The target is an NAD-dependent epimerase/dehydratase from Pseudomonadota, or possibly one domain of it: MPGTIYNYGADAFPVLHEDAPQHPRTRKGAIRVELERRLQAAGAQGVRTIVVRAGDFFGPRAGNNWFSLGLVKPGRPVSAISLPGRRGVGHQWSYLPDVACAMVALIERRDTLEAFARFHLGGHWDADGTQLAQAVCRVAQRHGLRPVLRRFPWWLVWAASPFVATLRELLEMRYLWRVPIRMDNARVTAVLGREPLTPLDTAVEATLAGLGCLR

The starting design is a 66-residue minibinder: MDEIYKKALKLLDKYNPDTPIPAPYKKDGEGWALFAGINPFMTDEEMFDLVDDVIEKAKNGEDYDF

Computed backbone of the complex, before any changes:
């Protein structure tokens, strides 16, 4: 999978295990379930699969994600950081090089895995919903920038959504920011010993530098 | 930098930097699909095309050496 919480519904929250019921709340969630079904079905054709599910991505060259939508604009110095979530609501983030490390580590152990093997990563758990944004602020300030923290303009998205399909899709995903949903990494930890995890400020600095957001 | 991290960076460099495309890998007649990280803003068609492409490459034994 695309490291998705979207496969799951409220009967699996707040801590997701790989075998939890997949009763998605959204059309995007239903499509993600179908994508994994296709991967599993490929086993009849001799294709074995390792699926790594993770939180919202960020990374040095990753431009199409919540980090690049709300916290920064690639190619622009960090300025206004718009958070989709609420203070006190935890959110799970995944640094793409750490995800790739997990994928490489799992394929090196492939002989011990099932034909359709699924793993959840814990990533960077932002327990109060502000820790990633604060790391962006710290890194930006060290580089002479003056970021401001703002709330994501959900009211504008809602007001414009009757006219724009993309904004309606964003509203569909808002629930991910209103409840604390995290993945349990016990399965990947049992295989690898520990989940690959870069310290948060290091990951944020590499991301901002790679996206061209540090003057 | 440990060896796994170097291989991980090669994986990210070789495939779509917005979403790591799983590397097809063939050994002993078995194709493998590593699959992680489709961004939430891909269209439905792009997502299906990505998965079908990875499966087809894995079946055909396209190599990825990390």
């Amino acid at each position: 999978m695309p490291g998705t919480i979207y496969n799951y519904g409220a009967d699996a929250f707040p801590v997701l295990h790989e075998d939890a019921p997949q009763h998605p709340r959204t059309r995007k969630g239903a499509i993600r379930v179908e994508l994994e079904r296709r991967l599993q079905a490929a086993g009849a054709q001799g294709v074995r699969t390792i699926v790594v599910r993770a939180g919202d991505f960020f990374g040095p060259r990753a431009g199409n994600n919540w980090f690049s939508l709300g916290l920064v604009k690639p190619g622009r110095p960090v300025s206004a950081i718009s958070l989709p979530g609420r203070r006190g609501v935890g959110h799970q983030w995944s640094y793409l090089p750490d995800v790739a490390c997990a994928m490489v580590a799992l394929i090196e152990r492939r002989d011990t895995l099932e034909a359709f093997a699924r793993f959840h990563l814990g990533g960077h758990w932002d327990a109060d919903g502000t820790q990633l944004a604060q790391a962006v602020c710290r890194v930006a300030q060290r580089h002479g920038l003056r970021p401001v923290l703002r709330r994501f303009p959900w009211w504008l998205v809602w007001a414009a959504s009757p006219f724009v399909a993309t904004l309606r899709e964003l509203l569909e995903m808002r629930y991910l920011w209103r409840v604390p949903i995290r993945m349990d990494n016990a399965r990947v930890t049992a295989v690898l010993g520990r989940e690959p995890l870069t310290p948060l400020d290091t990951a944020v600095e590499a991301t901002l530098a790679g996206l061209g957001c540090l003057r | 930098m440990d060896e796994i991290y170097k291989k991980a960076l090669k994986l990210l460099d070789k495939y779509n930097p917005d979403t790591p495309i799983p590397a097809p890998y063939k050994k002993d007649g078995e194709g493998w699909a590593l699959f992680a990280g489709i961004n939430p803003f891909m269209t439905d068609e792009e997502m299906f095309d990505l998965v079908d492409d990875v499966i087809e490459k894995a079946k055909n034994g396209e190599d990825y050496d990390f």

The binder's second strand pairs with the target strand from R48 to V52. Its first helix lies against target A100, C101 and V104, and its second against target I31, L35 and R38. Below, target residues are marked as such, and all others are the binder's. Every structure and binding effect here is computed, not measured.

## A33L and F41Y

What happens with A33L in the second strand and F41Y in the following loop? Predicted affinity is essentially unchanged, so the start remains the working design. L33 keeps alanine's backbone hydrogen bonds to target R48 and I50 without adding packing. Y41 still meets target N64 but loses target N65 and L170.

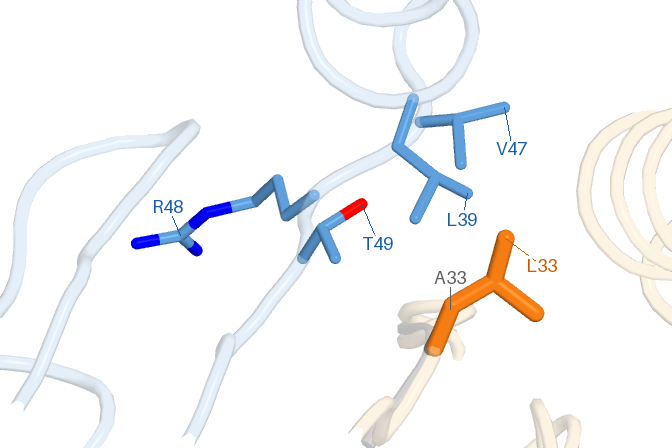
A33L beside target L39, V47 and R48, with the old side chain gray, the new one orange and target residues blue. Each close-up shows one of several predicted models, with close polar atoms joined by dashes; only those that persist from model to model count as bonds in the text.

## D18I, G31L and A36M

How about more hydrophobic bulk, with D18I in a loop and G31L and A36M in the second strand? This mutant is predicted to bind worse. Isoleucine cannot make aspartate's hydrogen bond to target G63, L31 trades backbone pairing for packing, and M36 loses target M103. A33 also loses its bond to target I50, suggesting that the paired strands loosen.

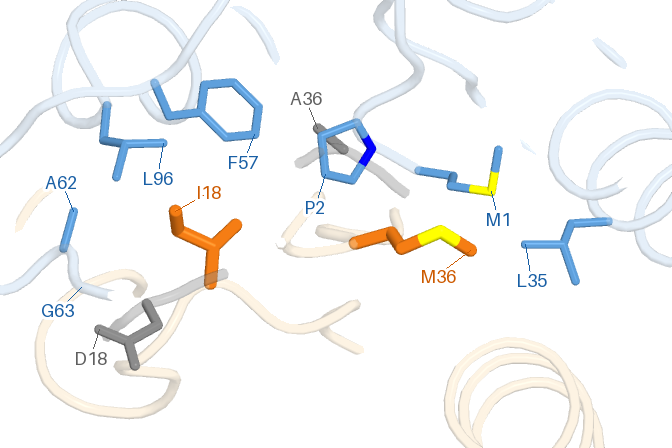
D18I and A36M with target P2, F57, A62 and G63.

## T19E and P22V

What do T19E in a loop and P22V in the first strand do? Together they are predicted to stabilize the complex greatly, and both enter the working design. Neither position steadily touches the target, before or after. Elsewhere, W32 gains target T49 and F35 gains target L35 and E36, but the contacts do not readily explain so large an effect.

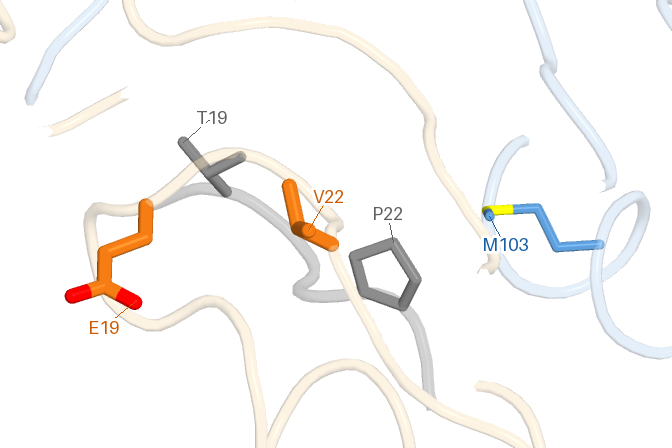
T19E and P22V with target M103.

## W32Y, L34R and G37S

How does the second strand respond to W32Y, L34R and G37S? Predicted affinity is far lower. Tryptophan spans target R48, T49, I50, I107 and R110, whereas tyrosine keeps only the first. R34 brings charge to a hydrophobic patch and loses target I50 and M103, while position 37 stays marginal. Either loss of packing could be responsible.

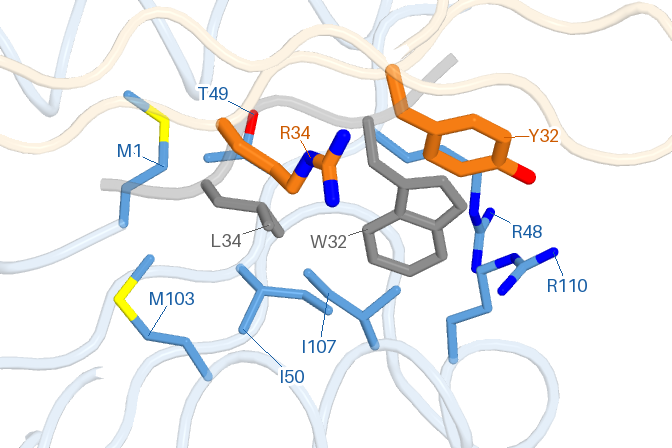
W32Y and L34R with target R48, I50, M103 and I107.

## Y15V, A33V and Y64F

Where does A33V in the second strand lead, combined with Y15V and Y64F in loops? The mutant is predicted to bind better and becomes the working design. Valine, which suits strands, keeps the backbone bonds of position 33 and adds packing against target L39. Positions 15 and 64 make no lasting target contact in either form, though they may contribute indirectly.

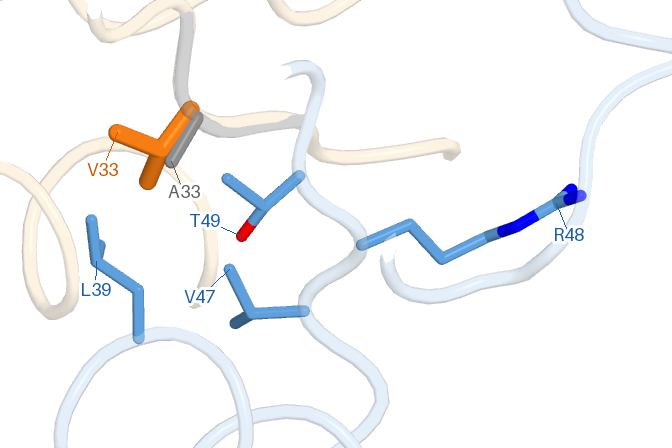
A33V with target L39, V47 and R48.

## I4L, F35D and T43S

What follows from I4L in the first helix, F35D in the second strand and T43S in a loop? These changes are predicted to destabilize the complex strongly. D35 keeps the strand pairing and forms a salt bridge with target R32, but gives up much of the ring's packing and sits near the like charge of target E36. L4 adds target A105, and S43 only grazes target K28. The blame cannot be assigned to one change.

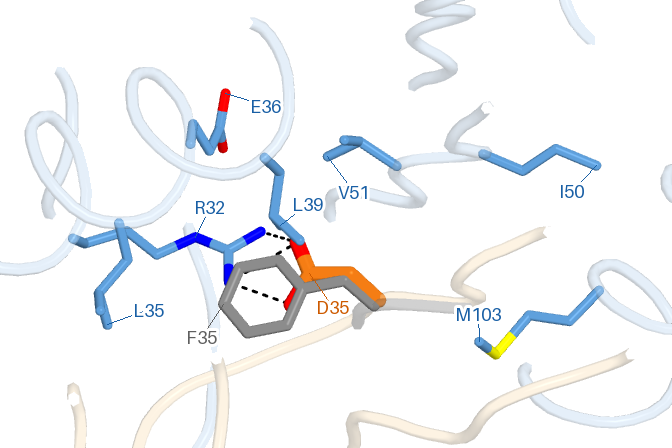
F35D among target R32, L35, E36 and L39.

## W32K, A36Q and M47K

What if W32K and A36Q in the second strand join M47K in the second helix? Predicted affinity falls sharply, and the binder shifts position. K32 retains none of tryptophan's packing, Q36 loses a backbone hydrogen bond to target R32, and K47 keeps target L35 but not target K28. A flexible, charged lysine is probably a poor substitute for the broad ring.

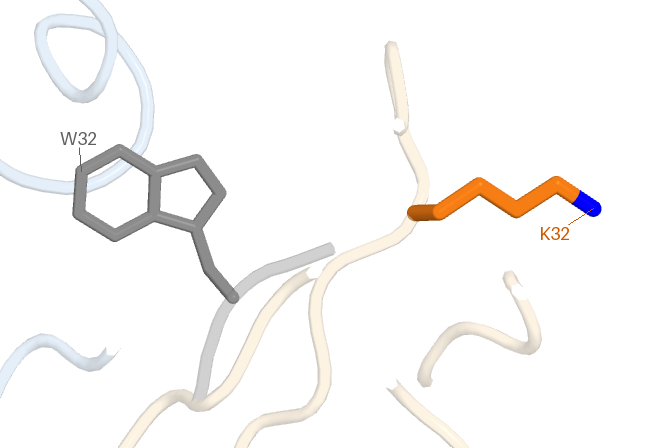
W32K, with the old binder overlaid on the new pose and no target residue near enough to draw.

## G31D, W32L and A36M

How do G31D, W32L and A36M fare in the same strand? The mutant is predicted to bind far worse. L32 touches only target T49, D31 loses the backbone bond to target R48, and M36 exchanges a bond to target R32 for contact with target M103. Hydrophobicity alone may not be enough at position 32.

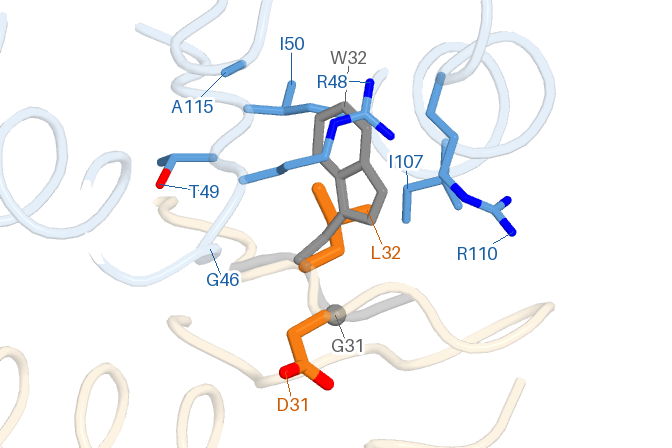
W32L and G31D with target R48, T49, I107 and R110.

## I4M, L11Y and P17Y

What comes of I4M and L11Y in the first helix, with P17Y in the next loop? Predicted affinity is much lower. M4 extends to target A105 and E108, and Y17 spreads along target G59 to A62. However, Y11 loses target A100, and Y25 and E30 lose their polar links to target R110. The added contacts apparently do not compensate.

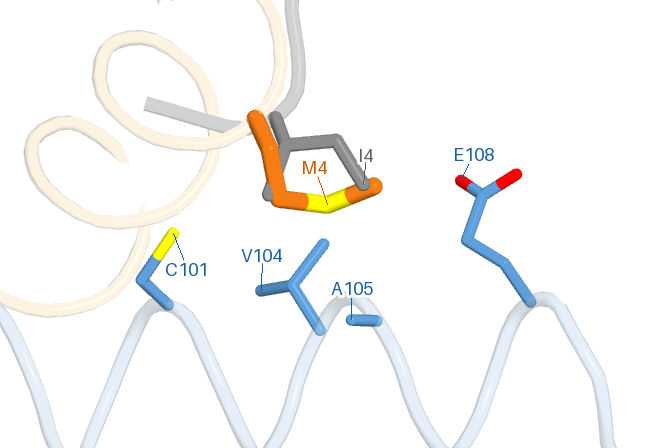
I4M with target C101, V104, A105 and E108.

## I4N, V33A and P40E

And I4N in the first helix, with the reversal V33A and the loop change P40E? They are predicted to destabilize the complex. N4 loses target C101, and A33 loses target L39. E40 trades a backbone bond to target K28 for hydrogen bonds to target Y6 and W66, but approaches target D56, which may repel it.

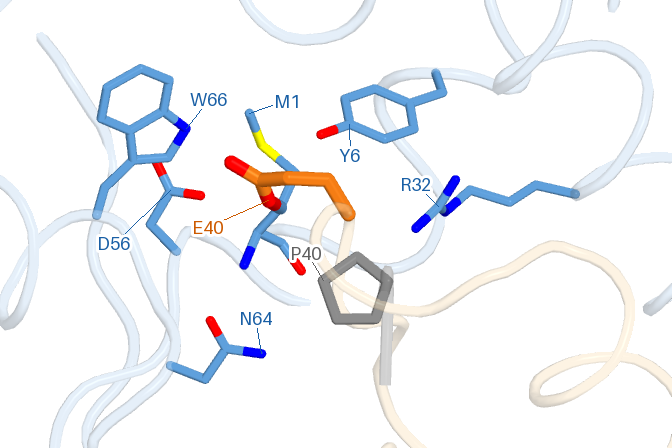
P40E with target Y6, D56 and W66.

## G31I, W32K and F41S

What is the effect of G31I and W32K in the second strand, plus F41S in a loop? This mutant is predicted to bind much worse. It cannot be placed reliably on the target, so its contacts are unknown. Removing both W32 and F41, whose ring rests on target M1, N64 and T166, plausibly costs important packing.

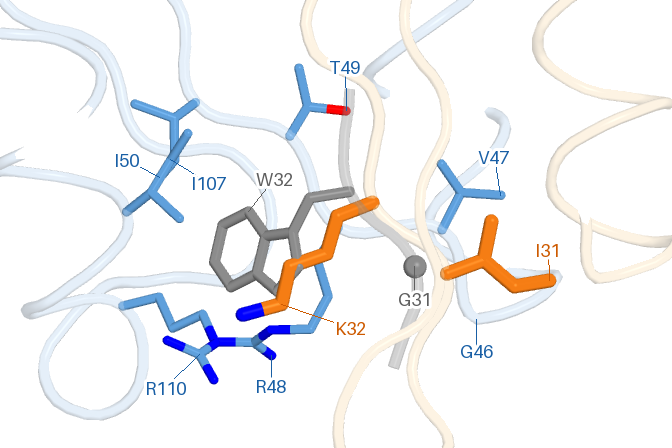
W32K and G31I with target R48, I50, I107 and R110.

## G31P and F35D

How does F35D behave alongside G31P in the same strand? Predicted affinity is lower than for the working design. P31 preserves the backbone bond to target R48 and adds contact with target V47. D35 again trades aromatic packing for a salt bridge to target R32, close to the negative target E36.

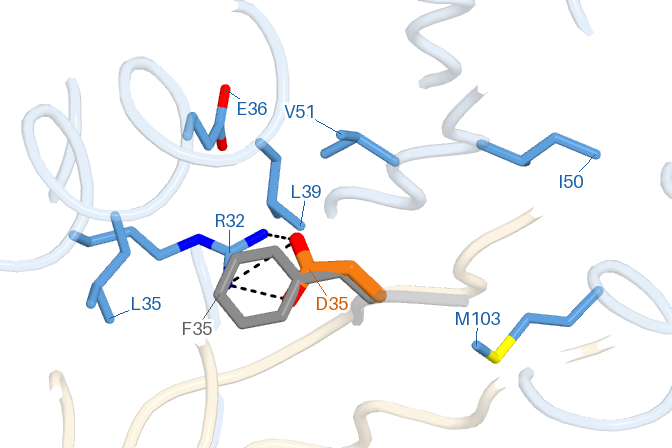
F35D with target R32, E36 and L39.

## P20G, G31P and F35D

What if P20G in the first strand accompanies G31P and F35D? The trio is predicted to stabilize the complex, and all three pass into the working design. Only P20G separates this mutant from the previous one, so it makes the difference here. Glycine loses proline's packing on target F57 and L96, but its flexibility may let the binder settle differently: D35 keeps its salt bridge and is no longer close to target E36.

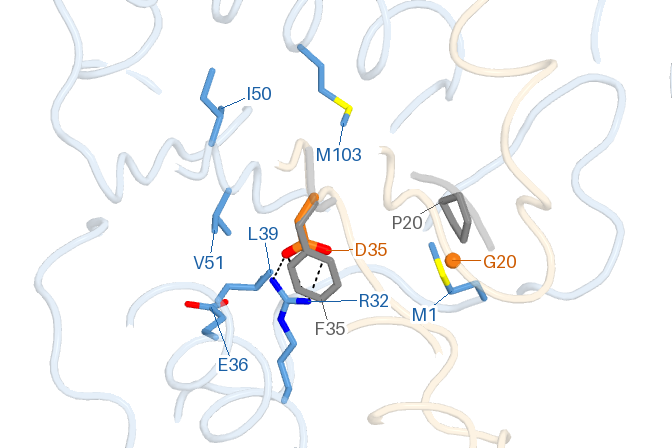
F35D and P20G with target M1, R32, E36 and L39.

## I4F, P31I and D35F

What does restoring the ring with D35F do, together with I4F and P31I? Predicted affinity hardly moves, and the working design stands. F35 packs against target R32 and E36 in place of the salt bridge, I31 matches proline's contacts, and F4 swaps target C101 for target A105 and E108. Strand pairing survives, which may matter more than these side chains.

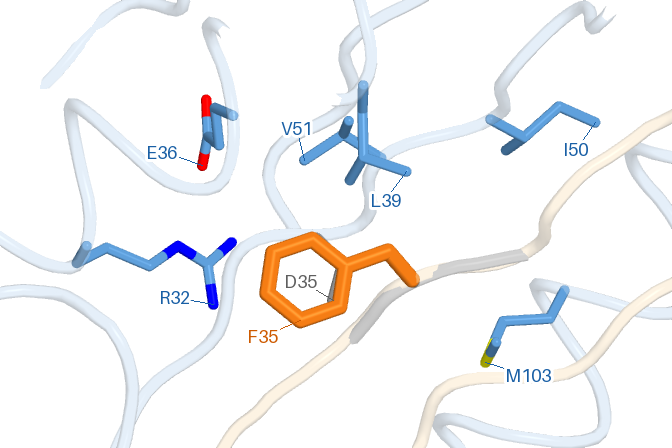
D35F with target R32, E36 and L39.

## I4L and A8S

How does the first helix take I4L and A8S? The mutant is predicted to bind about equally well and is not carried forward. L4 adds target A105 to isoleucine's contacts, while the small serine fits against target A100 and C101 as alanine does.

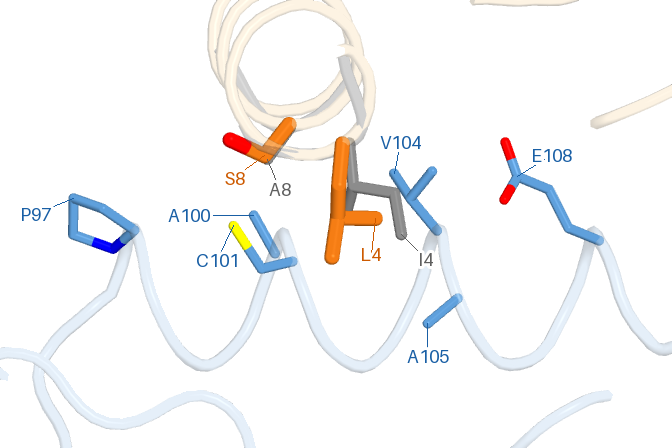
I4L and A8S with target A100, C101, V104 and A105.

## A8L, D44K and F66A

What about A8L and D44K in the helices, with F66A at the tail? A large destabilization of the complex is predicted, with a shifted pose. L8 meets target M103 instead of target A100 and C101, perhaps for lack of room. K44 forfeits salt bridges to target R27 and K28, and A66 no longer reaches target V104 and I107.

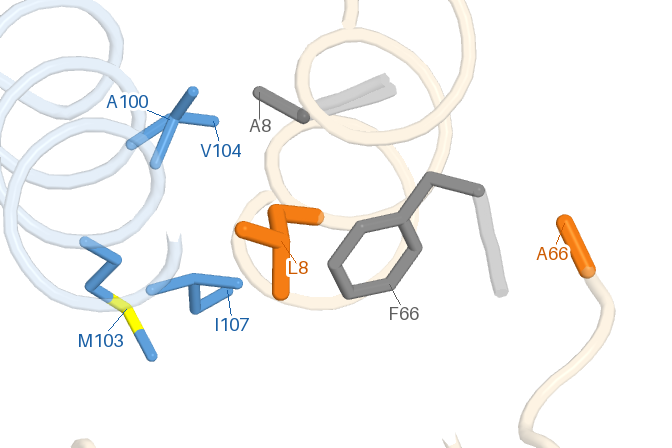
A8L and F66A with target A100, M103, V104 and I107, the old binder overlaid on the new pose.

## P31I, W32K and G37S

Where do P31I, W32K and G37S in the second strand leave the design? Predicted affinity is far lower, and the binder moves. I31 leaves its pairing with target R48 for target I107 and R110, which tryptophan covers in the working design. Neither K32 nor S37 holds a steady contact. Losing the ring is a likely cause, though it is not tested alone.

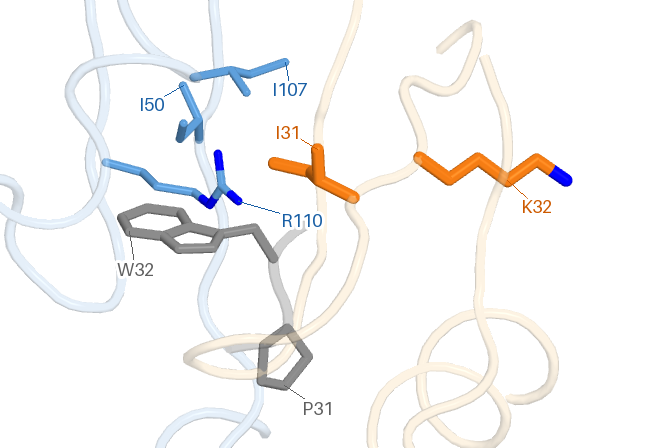
W32K and P31I with target I50, I107 and R110, the old binder overlaid on the new pose.

## What the predictions favor

The best design carries T19E, P22V, Y15V, A33V, Y64F, P20G, G31P and F35D, and is predicted to bind far better than the start: MDEIYKKALKLLDKVNPDEGIVAPYKKDGEPWVLDAGINPFMTDEEMFDLVDDVIEKAKNGEDFDF

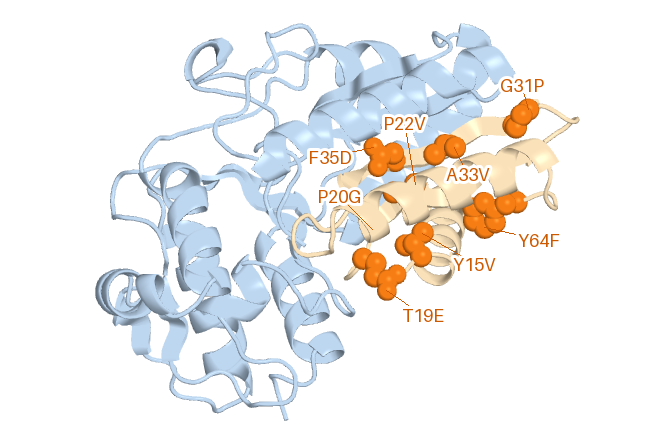
The whole final complex, with the target pale blue, the binder pale orange and side chains that differ from the start as orange spheres.

The predictions favor a strand whose positions 31, 33 and 35 pair with the backbone of target R48, I50 and V52. Valine suits position 33, while 35 can be aromatic or acidic depending on the rest of the design. Tryptophan is favored at 32: every mutant replacing it has far lower predicted affinity, although each carries other changes too. Glycine at 20 helps alongside P31 and D35, and E19 with V22 helps without steady target contact.

On either side, the favored design sets hydrophobic I4, L11, L34 and F66, plus a small residue at 8, against the target helix spanning A100 to I107. M47, F48 and V51 cover target I31, L35 and L39, while acidic D13, D44 and D52 meet target R61, R27, K28 and R38. The predictions argue against combinations that loosen the strand pairing, crowd position 8, or put positive charge at 32, 34 or 44.